Scientist: A loop tryptophan is the most distinctive residue at this site on the target, a WYL domain-containing protein from Clostridium.

The target sequence is MNKEFVQAVHEKKLILLKFHSNEKGIITRTCVPFDFGPSKIYKDGQNRYHFYDLDSPSNNHNLSILPTQIINIEVLSKSFEPSDFVTWSKINWFLKRDWGKYS

The starting minibinder is NNDADAYDPELTAYIRDWLLEQYLANGGRLPKSEAEALRAFRASPSVRGSAVPEFSPSTIRSIFRSVFRNVRAEKEAEQ

Co-folded model of the target and the binder:
Amino acid sequence: MNKEFVQAVHEKKLILLKFHSNEKGIITRTCVPFDFGPSKIYKDGQNRYHFYDLDSPSNNHNLSILPTQIINIEVLSKSFEPSDFVTWSKINWFLKRDWGKYS
Amino acid sequence: NNDADAYDPELTAYIRDWLLEQYLANGGRLPKSEAEALRAFRASPSVRGSAVPEFSPSTIRSIFRSVFRNVRAEKEAEQ
């Protein structure tokens, strides 16, 4: 599991993600990192990194990518508040974190 | 609470990816209506083989509607 990703989740830091987008080729996005684990939808058992994509041009900000799609993760100095991004009522993280009531 | 909006980020992303695949496969076109698109989604062999059928029909419809509207707006803005 990527050390920078885990650090950013625990420290609540934004990241700059460079990756192979299936739709758009190689792109860079400013993201909130929030989990690492398998998709519950694709039934392929493959672990994915899950991000909230702040640079998304649409209202669909969820970004879930395979480890092989990551080119680089840079931990930024700017922090995020989990309350700004965790809007669903059920929270079931694969990666443990101390996000207070959003853990 | 058990939110009636039934938000699920992974199902949301899956539906978006499916819609974009249809858009590209159909020469840069989406179905004319959400209802037509949802019917095609539920009938799709890849969708039927995924975990999507394990969600309630109302959960699927709610999330699908939101994603369809977003993708349609995005593609219209690109024209």
């Amino acid at each position: 599991m990527n050390k920078e990703f885990v650090q950013a989740v625990h420290e609540k830091k934004l990241i700059l993600l460079k990756f192979h987008s299936n739709e758009k080729g190689i792109i860079t996005r400013t993201c909130v990192p929030f989990d690492f684990g398998p998709s519950k939808i694709y039934k392929d058992g493959q672990n994915r990194y899950h991000f909230y994509d702040l640079d998304s041009p649409s209202n669909n900000h969820n970004l879930s990518i395979l480890p092989t799609q990551i080119i680089n993760i840079e931990v930024l100095s700017k922090s995020f508040e989990p309350s700004d991004f965790v809007t669903w009522s059920k929270i079931n993280w694969f990666l443990k974190r101390d996000w207070g009531k959003y853990s | 609470n058990n939110d009636a909006d039934a938000y699920d980020p992974e199902l949301t992303a899956y539906i978006r990816d499916w819609l974009l695949e249809q858009y590209l496969a159909n020469g840069g076109r989406l179905p004319k209506s959400e209802a037509e698109a949802l019917r095609a989604f539920r009938a799709s062999p890849s969708v039927r083989g995924s975990a999507v059928p394990e969600f309630s029909p109302s959960t699927i419809r709610s999330i699908f509607r939101s994603v369809f509207r977003n993708v349609r707006a995005e593609k219209e803005a690109e024209q």

Colleague: Every structure and outcome here is predicted, with no binding measured. The starting design has no reliable placement on the target.

Scientist: The first step pairs E10I, in the binder's first helix, with S50D, in a loop. Beneficial, detrimental or neutral?

Colleague: Detrimental, by prediction. Neither design docks convincingly, so contacts cannot explain it, and neither substitution can be blamed alone.

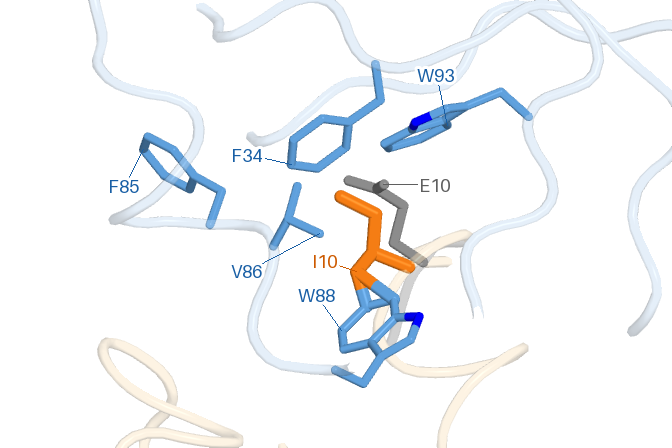
E10I near target Phe34 and Trp88, with the old binder laid onto the new pose, the old side chain gray, the new orange and target residues blue. Each close-up shows one of several predicted models, with close polar atoms joined by dashes; the text follows the consensus of the predictions, so the two can differ.

Scientist: How does E54I, in a binder loop, alter recognition?

Colleague: Predicted recognition worsens. A negative charge gives way to a hydrophobic branch, but with placement still uncertain, the cause is unclear.

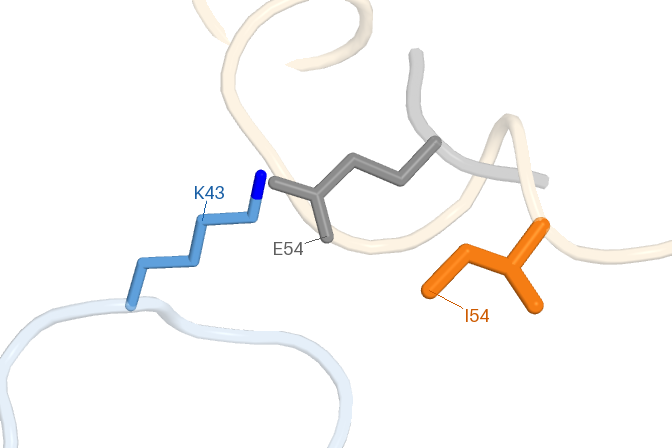
E54I with target Lys43.

Scientist: Is Y14L, in the first helix, a poorer binder than the running best?

Colleague: Yes, it is predicted to be poorer. Leucine lacks the aromatic ring and hydroxyl, though there are no dependable contacts to compare.

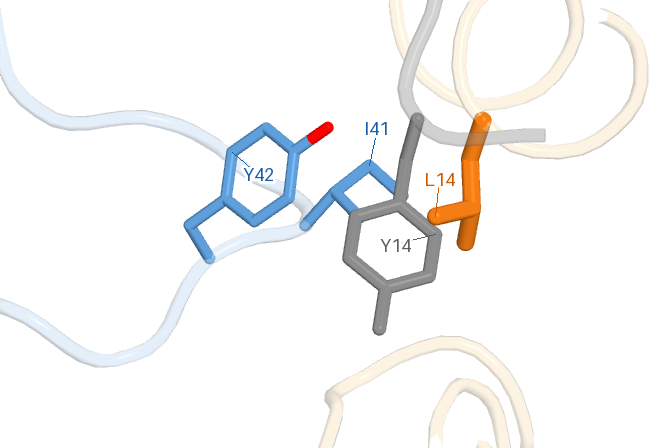
Y14L with target Ile41 and Tyr42.

Scientist: How would you label the loop substitution V52I?

Colleague: Neutral in the prediction. One extra carbon barely changes the chemistry, and the binder remains unplaced. Val52 stays.

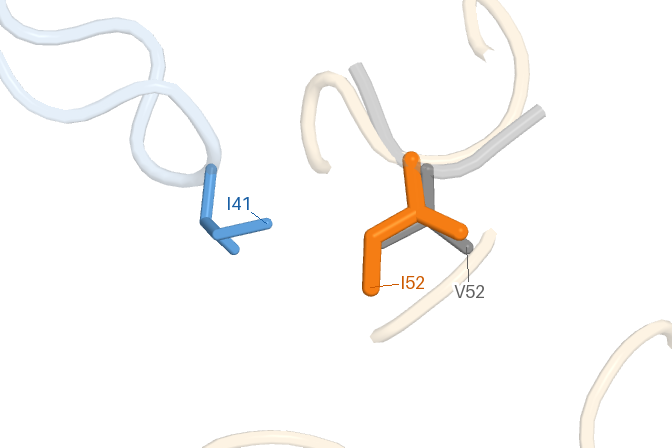
V52I with target Ile41.

Scientist: What does P9N, early in the first helix, do to recognition?

Colleague: Computed recognition is about unchanged. Trading the rigid ring for a polar amide brings no settled pose, so Pro9 stays.

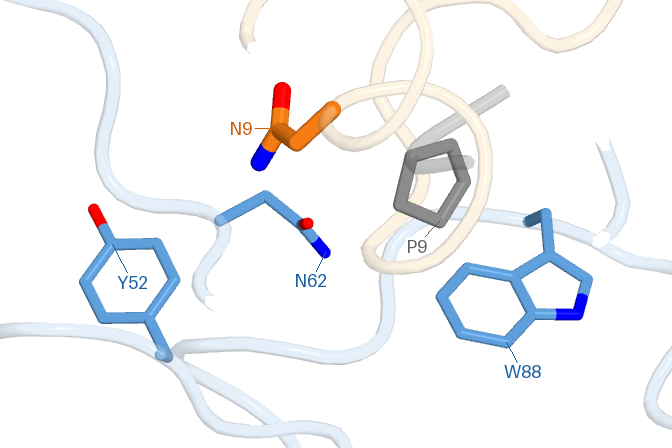
P9N with target Tyr52, Asn62 and Trp88.

Scientist: Does the loop substitution A51D make a poorer binder?

Colleague: Yes, as modelled. A methyl side chain becomes a charged one, but both poses are too uncertain to show why that hurts.

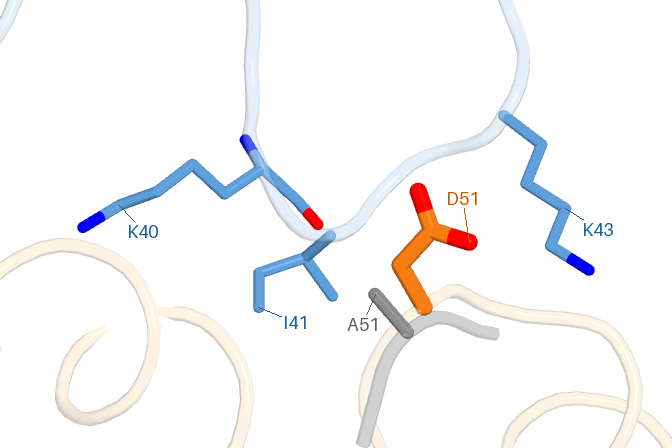
A51D with target Lys40, Ile41 and Lys43.

Scientist: Which label fits Y14E?

Colleague: Predicted detrimental, again without a trustworthy pose. Leucine and glutamate both fall short of tyrosine, which may mean this helix position prefers a ring.

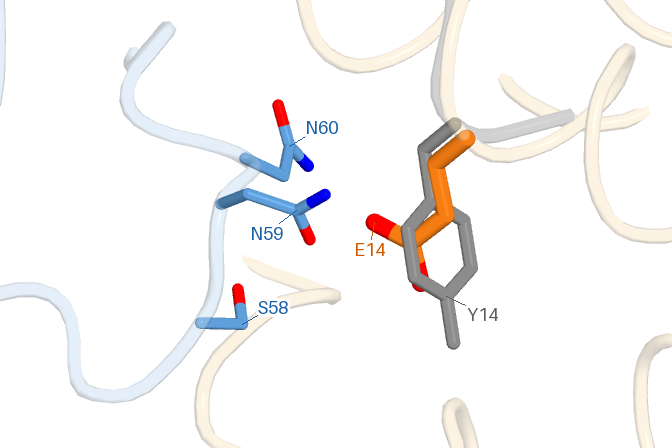
Y14E with target Ser58, Asn59 and Asn60, the old binder laid onto the new pose.

Scientist: How does E10G affect recognition?

Colleague: Modelled recognition worsens. Glycine removes the acid and tends to loosen helices, but no reliable interface supports either explanation. The starting design remains the running best.

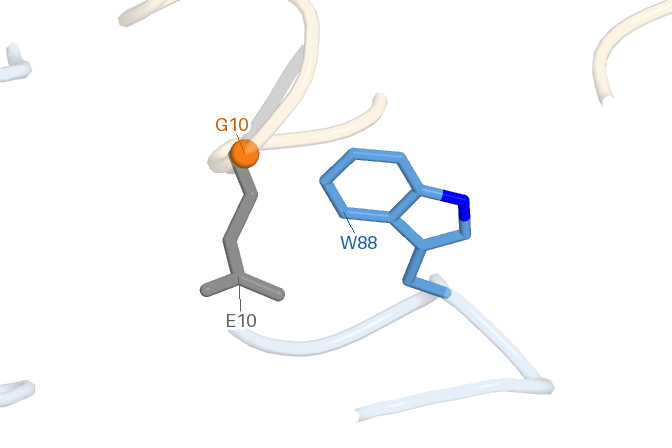
E10G with target Trp88, the old binder laid onto the new pose.

Scientist: Is T12N, also in the first helix, a poorer binder?

Colleague: No, it is predicted to be better, and it becomes the running best. With Thr12 there was no dependable pose. Asn12 rests against the target's Asn62 and hydrogen-bonds to both its backbone and its side chain. An amide can donate and accept hydrogen bonds, which plausibly helps fix the helix against this polar strand.

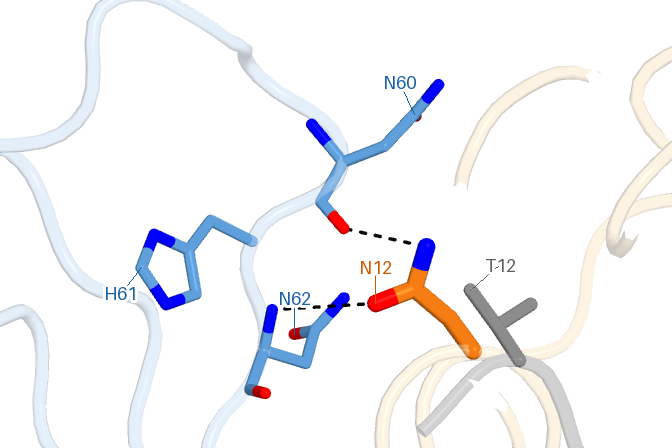
T12N with target Asn60, His61 and Asn62.

Scientist: One helical turn along, is R16W beneficial, detrimental or neutral?

Colleague: Strongly beneficial in the prediction, and it is carried forward. Arg16 only grazed the target's Glu23 and Asn62, whereas Trp16 lies against target His61 and hydrogen-bonds to it. The rigid indole offers a broad face and an NH donor, which probably suit this loop better than a flexible charged chain.

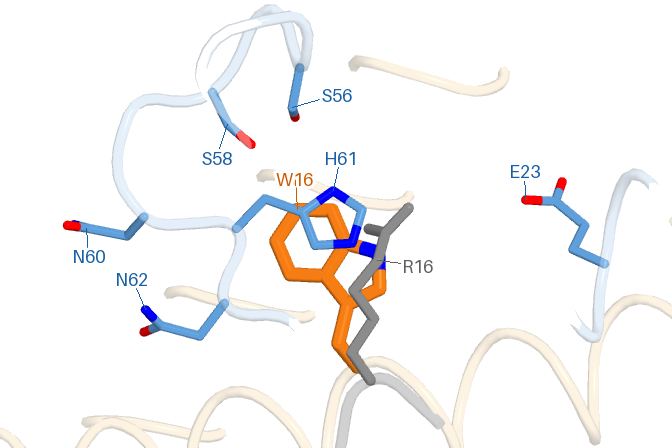
R16W with target Glu23, Asn60, His61 and Asn62.

Scientist: What happens to recognition with D17Q, next door?

Colleague: Predicted recognition worsens sharply. Asp17 brushed the target's Tyr42 and Ser64, and Gln17 brushes Glu23 and Tyr42, but the whole pose shifts. Binder Trp16 gains packing on target Ser58, while binder Tyr7 loses its hydrogen bond to Asn62 and its contact with Trp88, and binder Pro9 leaves Phe34. Those distant losses may explain the drop, though the light local contacts do not explain the shift.

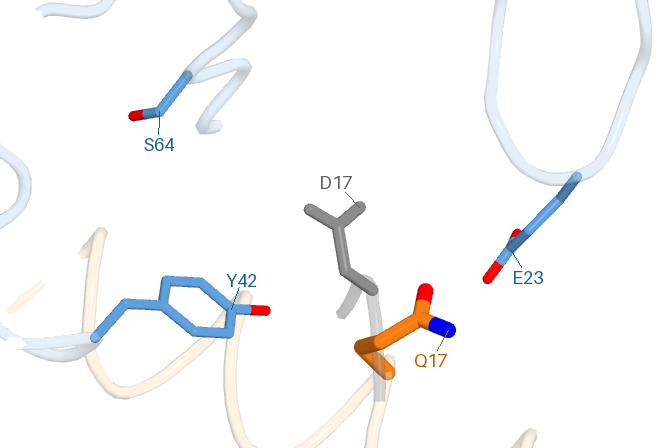
D17Q with target Glu23, Tyr42 and Ser64.

Scientist: Do E10D and Y14F together, both in the first helix, make a poorer binder?

Colleague: No, a better one by prediction, and both join the running best. Asp10 keeps Glu10's packing on target Lys40 and its hydrogen bond to that backbone, but touches Ile41 instead of His50. Phe14 sits on the target's Ile41 and Tyr42 as Tyr14 did, so the hydroxyl looks dispensable.

Elsewhere, binder Asp8 now packs against Lys40, Leu11 meets Ile41, and Asp17 hydrogen-bonds to Tyr42. The trimmed side chains may let the helix sit more snugly on this target loop, but neither substitution earns the credit alone.

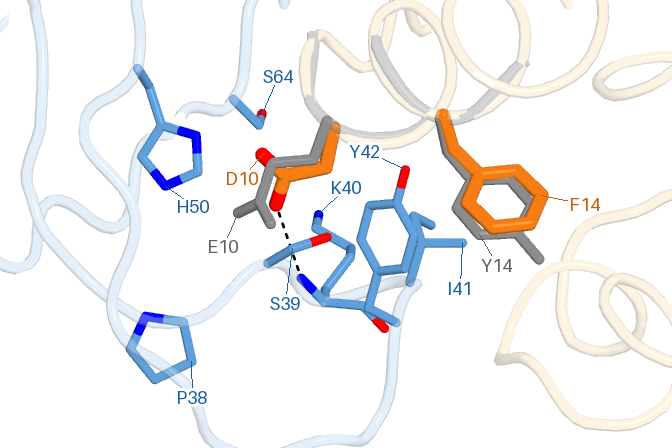
E10D and Y14F with target Lys40, Ile41, Tyr42 and His50.

Scientist: What label does D10W get?

Colleague: Severely detrimental, as computed. Asp10 fitted against target Lys40 and Ile41, and with Trp10 the binder has no credible placement. The indole may be too bulky here, and it cannot mimic the acid's hydrogen bonding.

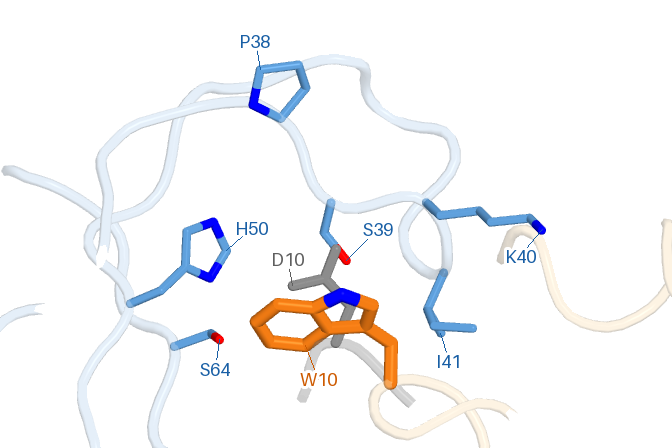
D10W with target Lys40, Ile41 and His50.

Scientist: How does the reversal W16R alter recognition?

Colleague: Recognition is predicted to worsen greatly. In the running best, Trp16 covers target His61 and hydrogen-bonds to the Asn60 backbone. With arginine, the pose becomes unreliable. Tryptophan has now outperformed arginine in both directions, suggesting that it anchors the helix.

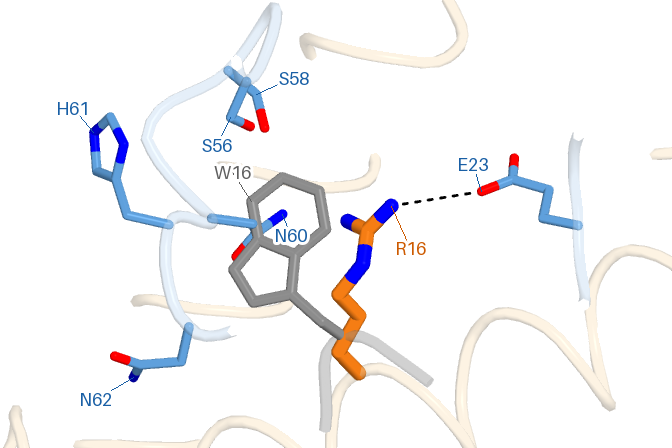
W16R with target Asn60, His61 and Asn62.

Scientist: Is D10P with N70Q, in the fourth helix, a poorer binder?

Colleague: Yes, far poorer in the prediction. Asp10 held the target's Lys40 and Ile41, while Asn70 touched target Ser58 and hydrogen-bonded to Asn60. The variant has no dependable pose. Proline removes the acid and constrains the backbone, and glutamine pushes the amide farther out. Either could be responsible.

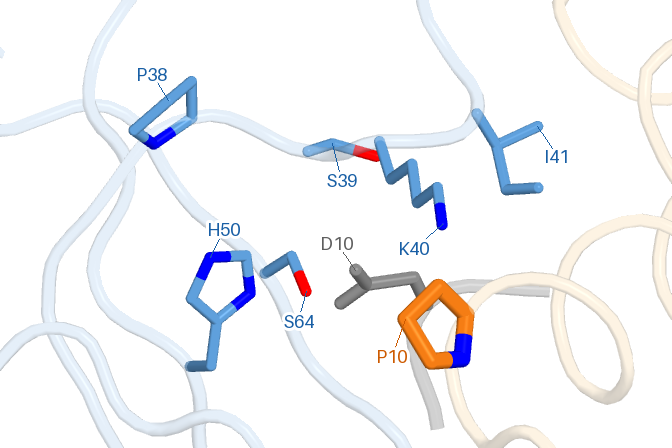
D10P with target Lys40, Ile41 and His50.

Scientist: How would you classify S66R, also in the fourth helix?

Colleague: Predicted neutral, so Ser66 stays. Serine hydrogen-bonded to target Asn60, whereas arginine finds no lasting partner. Binder Asp8 stops packing on Lys40, Ala13 leaves Leu63, and Trp16 moves its hydrogen bond from the Asn60 backbone to His61. The interface seems able to absorb these changes.

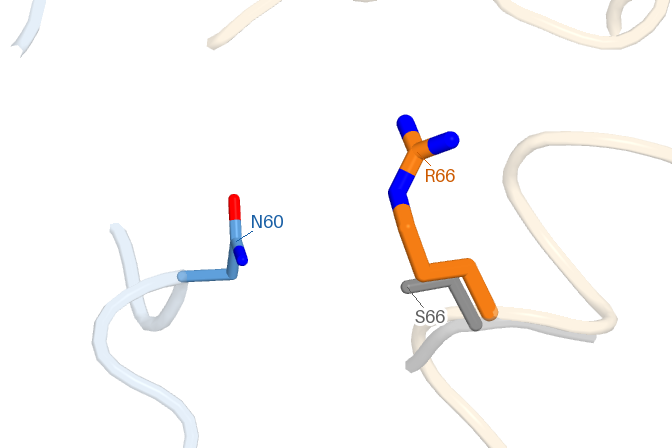
S66R with target Asn60.

Scientist: What do A51S, in the loop, and E74L, in the fourth helix, do to recognition?

Colleague: Modelled recognition becomes much worse, with no secure pose left. Ala51 nestled against the target's Ile41 and Lys43, forming a backbone-to-backbone hydrogen bond with Ile41, and Glu74 lay against target Pro57. A hydroxyl might disturb that close loop fit, or leucine might suit the helix surface poorly. This step cannot separate them.

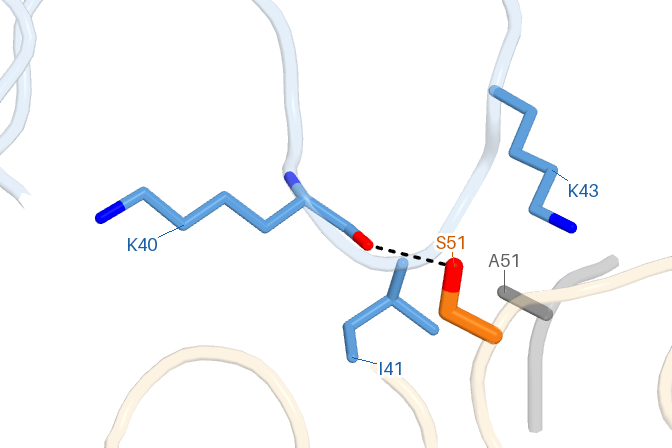
A51S with target Lys40, Ile41 and Lys43.

Scientist: Is D10Y a poorer binder than the running best?

Colleague: Yes, it is expected to be much poorer. Tyr10 packs on the target's Phe34, Ile41 and His50 and hydrogen-bonds to Asp35, but gives up Asp10's hold on Lys40. Binder Asp8 also loses its packing and salt bridge with Lys40, Trp16 loses its bond to the Asn60 backbone, and binder Glu74 approaches the like-charged target Glu23. The new packing apparently cannot repay those costs. Every nonacidic residue tried here, alone or paired, fares worse, so an acid beside Lys40 probably matters.

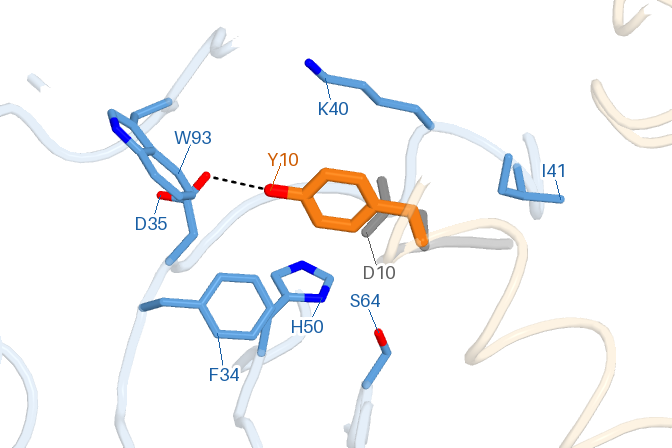
D10Y with target Phe34, Asp35, Lys40, Ile41 and His50.

Scientist: And is the loop substitution E54W beneficial, detrimental or neutral?

Colleague: Heavily detrimental, by prediction. Glu54 formed a salt bridge with target Lys43, and with Trp54 the binder no longer docks reliably. Isoleucine also fared worse here, so losing the negative charge is a plausible common cause.

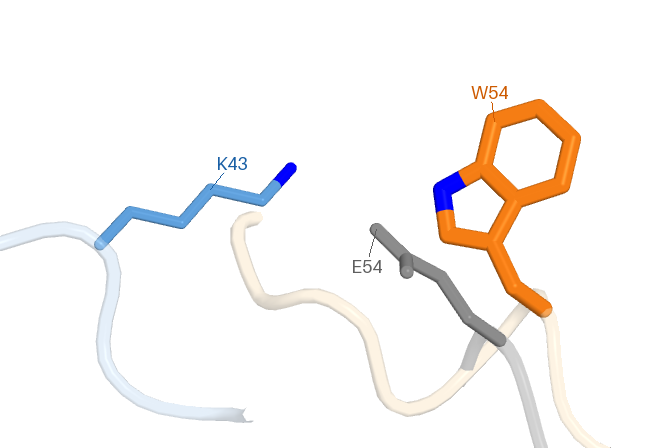
E54W with target Lys43.

Scientist: Which design is best overall?

Colleague: The one carrying E10D, T12N, Y14F and R16W. It is predicted to bind far better than the start, with a confidently modelled interface.

Its sequence is NNDADAYDPDLNAFIWDWLLEQYLANGGRLPKSEAEALRAFRASPSVRGSAVPEFSPSTIRSIFRSVFRNVRAEKEAEQ

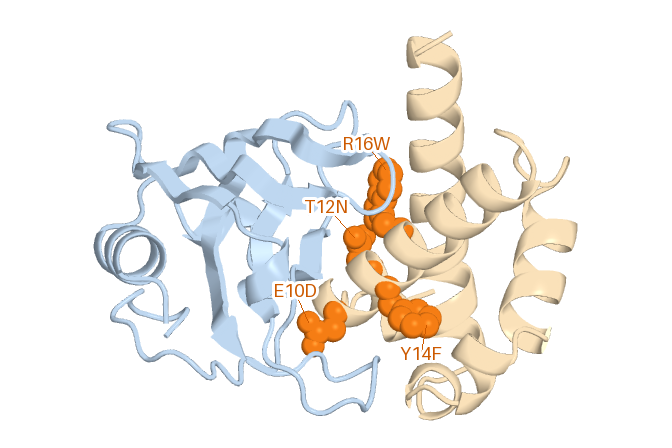
The final complex, with the target pale blue, the binder pale orange and side chains that differ from the start as orange spheres.

Scientist: So what does this target want from a binder?

Colleague: The predictions favor a first helix that spans two target stretches. Against Asn60 to Asn62, they favor an amide at binder position 12 and tryptophan at 16, the best-supported gains. Against Lys40 to Tyr42, they favor an acid at 10, an aromatic ring at 14 and aspartate at 17. Binder Tyr7 and Pro9 cover the target's Trp88, and Asp8 pairs with Lys40, though their individual importance is less certain.

In the binder's loop, the predictions favor alanine at 51 beside Ile41 and an acid at 54 facing Lys43. The fourth helix adds Asn70 against Asn60, and untested salt bridges from Lys75 to Glu23 and Glu78 to Lys24, while Ser66's hydrogen bond seems expendable. The predictions argue against bulky aromatics or glycine at 10, arginine at 16, glutamine at 17 and hydrophobic replacements at 54.